Biochemist: The target is a DUF2004 domain-containing protein from Neisseriaceae, possibly just one domain of it. Where is the site?

Structural biologist: It spans a helical stretch from Glu82 to Glu90, strands bearing Trp40, Trp115 and Glu160, and loops including Pro137 to Gln142. All structures and binding effects here are computed, not measured.

Biochemist: The target sequence is: MSVQHSYFQTLSTDGFDGDIDVCWEQELHVGGNSPRVALWAGSDADLTAATLDAFAAFLARLNEADQAARAAIAAYLVGDGEYISLHAEEIEDAAYPQEPAAFAQAMQLTNIGLWASNPNGGDGEAEPIVMDYNIDPERSDQILAVKIDLGGKIIGIDWES

The starting antibody Fv is: VH: EVQLVESGGGLVQPGGSLRLSCAASGFNLLFYRMHWVRQAPGQGLEWVAYIKPYLGKTSYADSVKGRFTISADTSKNTAYLQMNSLRAEDTAVYYCARDGDYDSSGKPLTFIAYWGQGTLVTVSS VL: DIQMTQSPSSLSASVGDRVTITCRASQSIRNALAWYQQKPGKAPKLLIYSASSLQSGVPSRFSGSRSGTDFTLTISSLQPEDFATYYCQQHGILISPRTFGQGTKVEIK

Numbering is sequential along each chain. Binder residues are marked HC or LC, for heavy or light chain, and unmarked residues are the target's. In the first step, does LC S28L reduce affinity?

Structural biologist: No, predicted affinity increases, making this the current lead. LC Ser28 has no stable contact, and the leucine only grazes Glu90, so the contacts explain little of the gain.

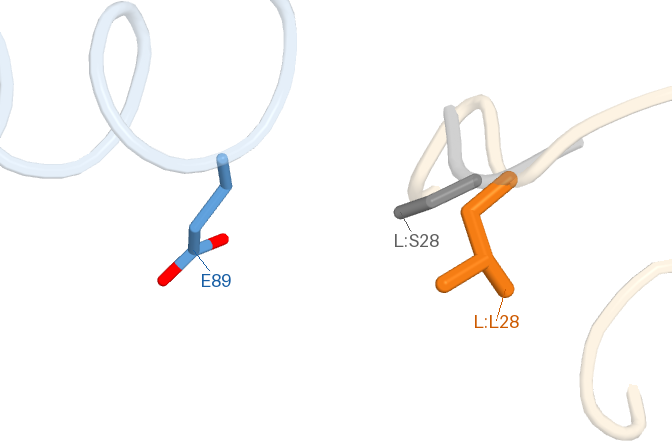
LC S28L near Glu89, with the old side chain gray, the new one orange and target residues blue. The close-ups each come from a single predicted structure, whose polar contacts are dashed; the text goes by what most predictions agree on, which may be fewer bonds.

Biochemist: What would you expect HC L30Y with HC L55I to do to binding?

Structural biologist: Probably weaken it greatly. HC Leu30 packs against Trp40 and Trp115, whereas tyrosine keeps only Trp40. HC Leu55 rests on Ile143, which isoleucine merely brushes, and HC Tyr54 also loses Trp115. Both new shapes may fit this hydrophobic patch poorly.

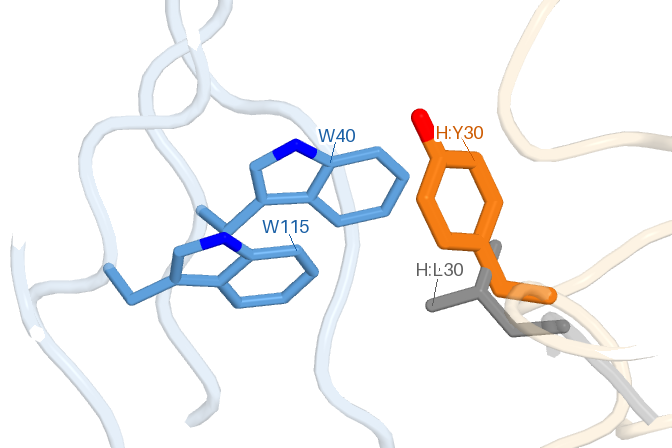
HC L30Y with Trp40 and Trp115.

Biochemist: Evaluate HC P108D together with LC R30L.

Structural biologist: Predicted affinity falls sharply, and no reliable pose emerges. In the current lead, HC Pro108 lies against Trp159, Glu160 and Ser161, while LC Arg30 contacts Leu86 and forms a salt bridge with Glu89. An aspartate near Glu160 could be repelled, but that is conjecture.

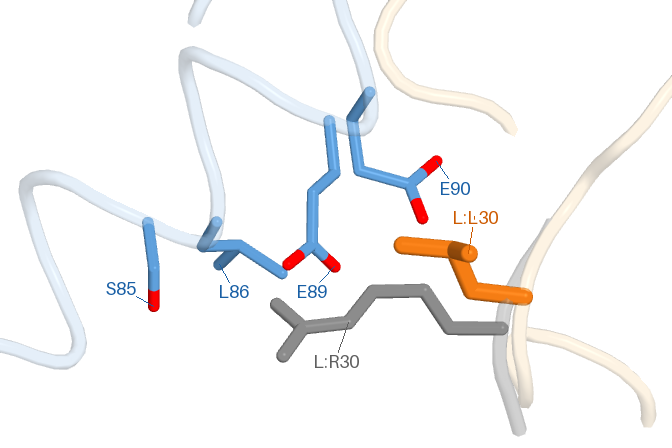
LC R30L, overlaid on the earlier design's pose, with Leu86, Glu89 and Glu90.

Biochemist: Does HC L30G with HC Y102W lower affinity?

Structural biologist: Yes, the predicted drop is large. HC Trp102 adds Trp159 to the tyrosine's contact with Glu160, but HC Gly30 has no side chain to cover Trp40 and Trp115. HC Tyr54 also loses its hydrogen bond to Asp132, and HC Leu55 leaves Ile143. The tryptophan patch probably needs the packing that leucine supplies.

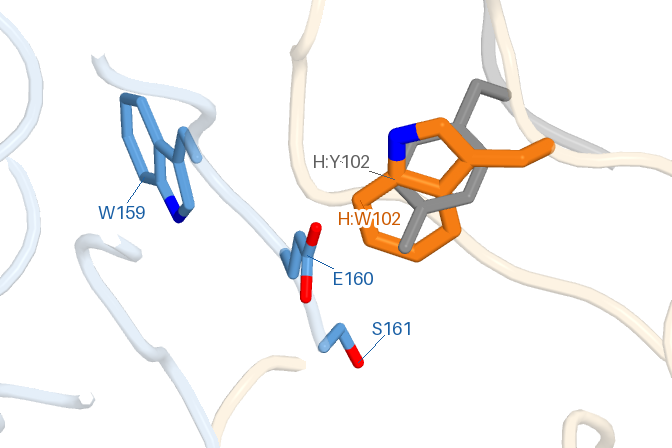
HC Y102W with Trp159, Glu160 and Ser161.

Biochemist: What should HC Y54Q plus LC I95L do?

Structural biologist: Probably weaken binding. HC Tyr54 packs on both patch tryptophans and hydrogen-bonds to Asp132, while glutamine only skims Arg36 and Trp115. LC Leu95 keeps the isoleucine's backbone hydrogen bond with Arg139 and its packing along Arg139 to Asp141, so the glutamine is the likelier cause.

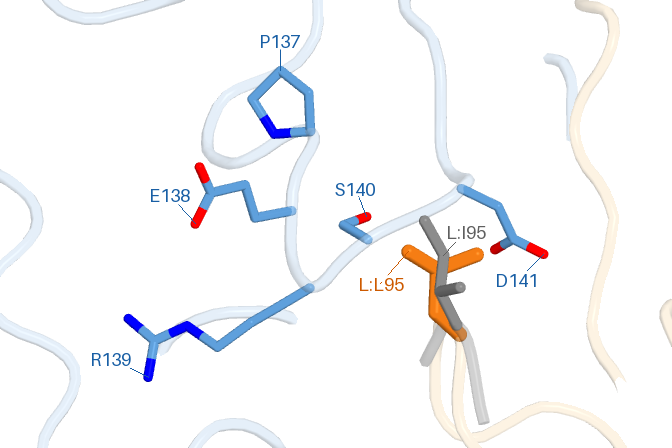
LC I95L beside the loop from Pro137 to Asp141.

Biochemist: Assess the effect of HC K107F.

Structural biologist: Computed affinity decreases. HC Lys107, in CDR-H3, forms salt bridges with Asp80 and Glu82 and packs against Trp159. Phenylalanine hardly reaches Glu82, and neighbouring HC Pro108 loses Glu160 and Ser161. This acidic spot appears to want a positive charge on a flexible chain.

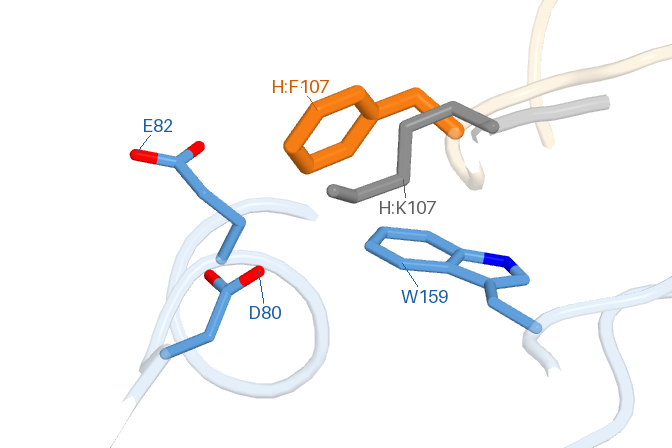
HC K107F with Asp80, Glu82 and Trp159.

Biochemist: Does combining HC G56R and LC R30G cost affinity?

Structural biologist: No, modelled affinity rises, and both changes enter the current lead. HC Gly56 has no lasting contact, whereas arginine pairs with Glu25 and packs against Arg36, despite their like charges. LC Gly30 gives up Leu86 and the Glu89 salt bridge, but LC Ile93 and LC Leu94 gain contacts, perhaps because CDR-L3 settles closer. Either change could drive the gain.

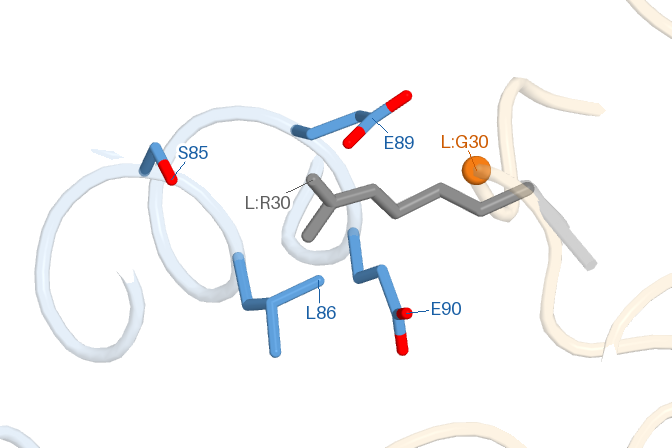
LC R30G with Leu86, Glu89 and Glu90.

Biochemist: What do you expect from HC Y54H with LC L28F?

Structural biologist: Probably weaker binding. HC His54 trades the tyrosine's tryptophan packing and Asp132 bond for a hydrogen bond to Glu160. HC Leu30 also loses Trp40, and HC Phe31 loses Trp115. LC Phe28 engages Glu90 and Glu92, where leucine only grazes the helix, but that seemingly cannot offset the loosened patch.

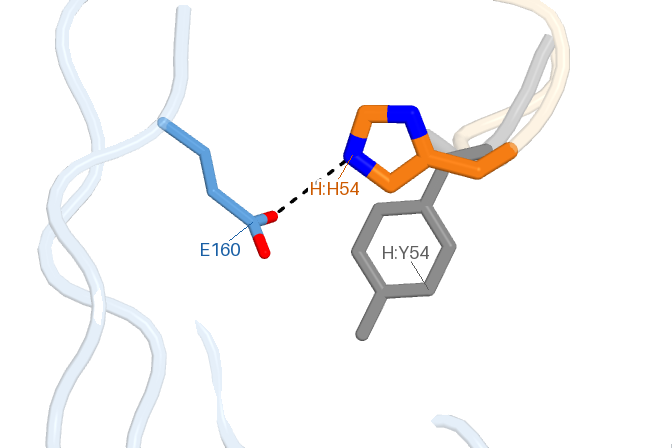
HC Y54H with Glu160, the old binder overlaid on the new pose.

Biochemist: Evaluate HC Y54R alongside HC Y102K.

Structural biologist: Predicted affinity increases, and the current lead takes both. HC Arg54 gives up Trp40 but still packs on Trp115, and forms salt bridges with Asp132 and Glu160. HC Lys102 exchanges packing on Glu160 for a hydrogen bond to the Trp159 backbone. Arginine's long chain and charged tip plausibly suit an aromatic ring flanked by acids, though the lysine may contribute too.

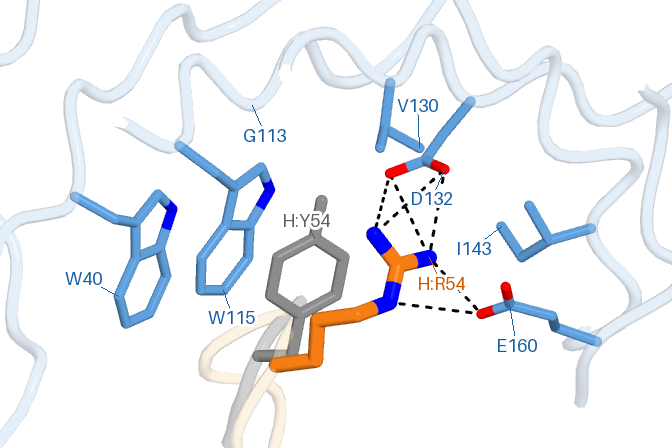
HC Y54R with Trp40, Trp115, Asp132 and Glu160.

Biochemist: Does HC R33I reduce affinity?

Structural biologist: No, predicted affinity is about steady, so the current lead stands. HC Arg33 pairs with Asp141 and hydrogen-bonds to Ser161, while isoleucine just packs on Ser161. HC Lys52 switches from the Ser161 backbone to Asp141, which may compensate.

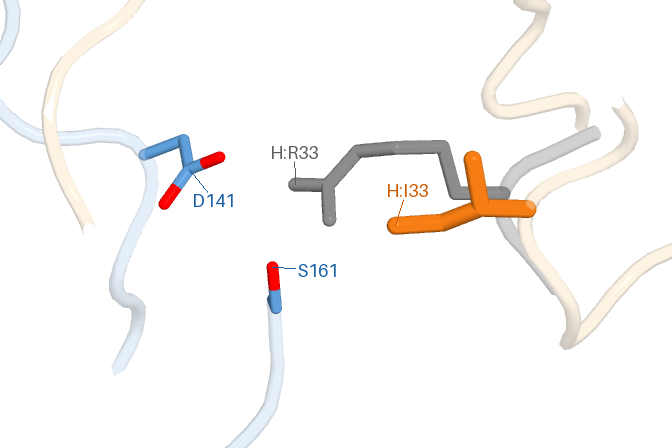
HC R33I with Asp141 and Ser161.

Biochemist: What would HC R54K and LC R98Y do together?

Structural biologist: Probably weaken binding. HC Lys54 retains Trp115 and Glu160 but misses Asp132, perhaps because its tip is narrower than arginine's. LC Tyr98 loses the arginine's salt bridge to Asp141 and finds no steady partner. HC Arg56 also parts from Glu25, so the cost may be spread over several charge pairs.

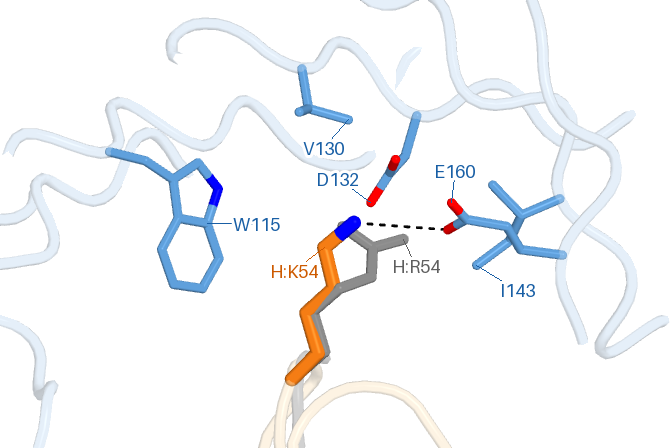
HC R54K with Trp115, Asp132 and Glu160.

Biochemist: Assess LC I93K.

Structural biologist: Affinity is predicted to decrease. LC Ile93 nestles among Leu86, His87, Glu90, Ile91 and Gln142, with backbone hydrogen bonds to Glu90 and Asp141. Lysine keeps only a glancing contact with Glu90. Despite the nearby acids, this niche seems to need a nonpolar side chain.

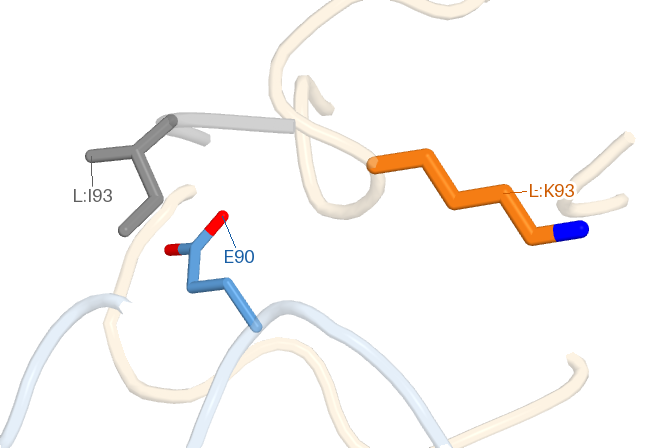
LC I93K with Glu90, the old binder overlaid on the new pose.

Biochemist: Does LC I93L lower affinity?

Structural biologist: No, computed affinity is essentially level, and the current lead keeps isoleucine. Leucine reproduces the packing and the backbone bonds, suggesting that size and hydrophobicity matter more here than branching.

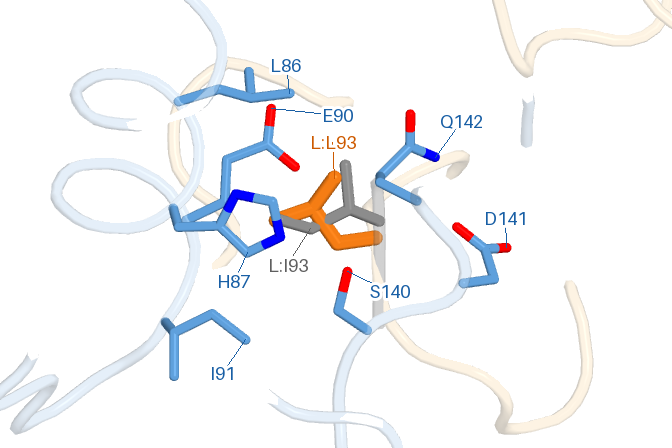
LC I93L with Leu86, His87, Glu90, Ile91 and Gln142.

Biochemist: What would you expect LC L94R to do?

Structural biologist: Probably next to nothing, so it is not carried forward. LC Leu94 packs on Ile91 and Arg139, while arginine only brushes them and Asp93. That packing apparently contributes little.

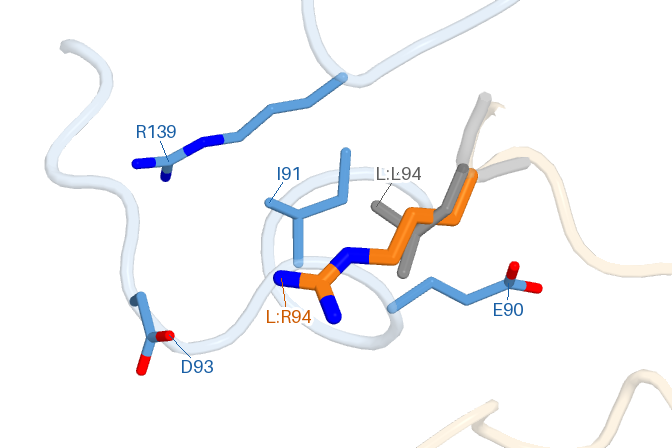
LC L94R with Ile91, Asp93 and Arg139.

Biochemist: Evaluate HC P108H combined with LC I95W.

Structural biologist: Modelled affinity decreases. HC His108 keeps Glu160 and makes a backbone hydrogen bond to Ser161, but loses the proline's packing on Trp159, and HC Lys107 slips off Leu86. LC Trp95 preserves the isoleucine's contacts and adds hydrogen bonds to the Pro137 and Ser140 backbones. That points, tentatively, to the loss of proline, whose ring may brace CDR-H3.

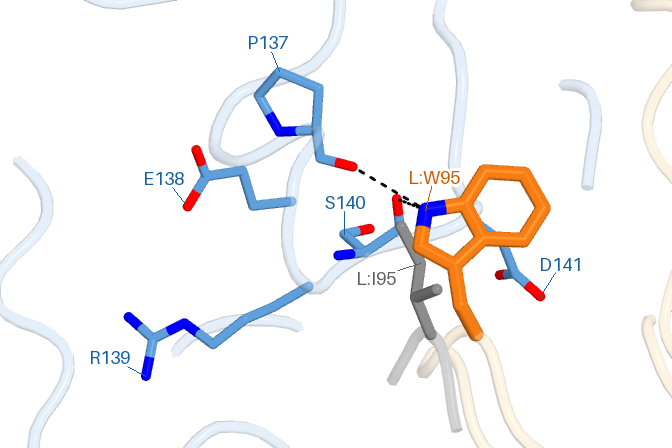
LC I95W beside the loop from Pro137 to Asp141.

Biochemist: Which design is best overall?

Structural biologist: The one carrying LC S28L, LC R30G, HC Y54R, HC G56R and HC Y102K. It is predicted to bind far better than the start, with a confidently modelled interface.

Its sequence is: VH: EVQLVESGGGLVQPGGSLRLSCAASGFNLLFYRMHWVRQAPGQGLEWVAYIKPRLRKTSYADSVKGRFTISADTSKNTAYLQMNSLRAEDTAVYYCARDGDKDSSGKPLTFIAYWGQGTLVTVSS VL: DIQMTQSPSSLSASVGDRVTITCRASQLIGNALAWYQQKPGKAPKLLIYSASSLQSGVPSRFSGSRSGTDFTLTISSLQPEDFATYYCQQHGILISPRTFGQGTKVEIK

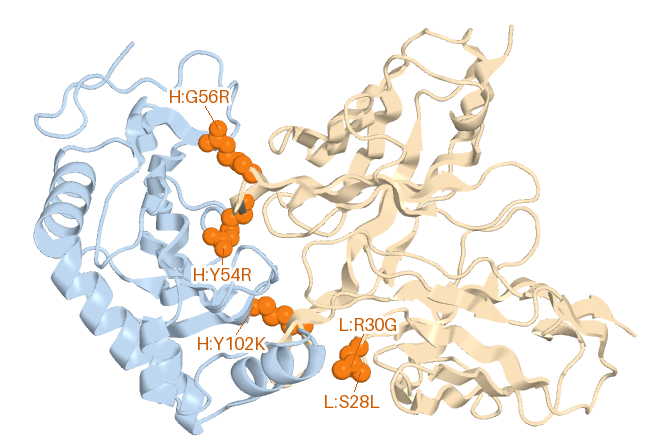
The final complex, with the target pale blue, the binder pale orange and side chains that differ from the start as orange spheres.

Biochemist: So what does this target want from a binder?

Structural biologist: The predictions favor positive side chains facing its acids, and aliphatic ones in its hydrophobic niches. The clearest cases, from single changes, are lysine at HC 107 against Glu82, and isoleucine or leucine at LC 93 beside Leu86 and Ile91.

Paired changes give less certain support to arginine at HC 54 between Asp132 and Glu160, at HC 56 by Glu25 and at LC 98 by Asp141, and to lysine at HC 102. They likewise favor HC Leu30 on the tryptophan patch, HC Leu55 on Ile143 and HC Pro108 on Trp159. LC 95 holds the Arg139 backbone with each side chain tried. Leucine helps at LC 28, glycine is accommodated at LC 30, and HC 33 and LC 94 each tolerate a very different residue.

The predictions argue against lysine at LC 93, phenylalanine at HC 107 and, more tentatively, replacing HC Leu30 or HC Pro108 or putting glutamine or histidine at HC 54. Even on this acidic surface, added positive charge seems to pay only where it reaches a partner and leaves the key packing in place.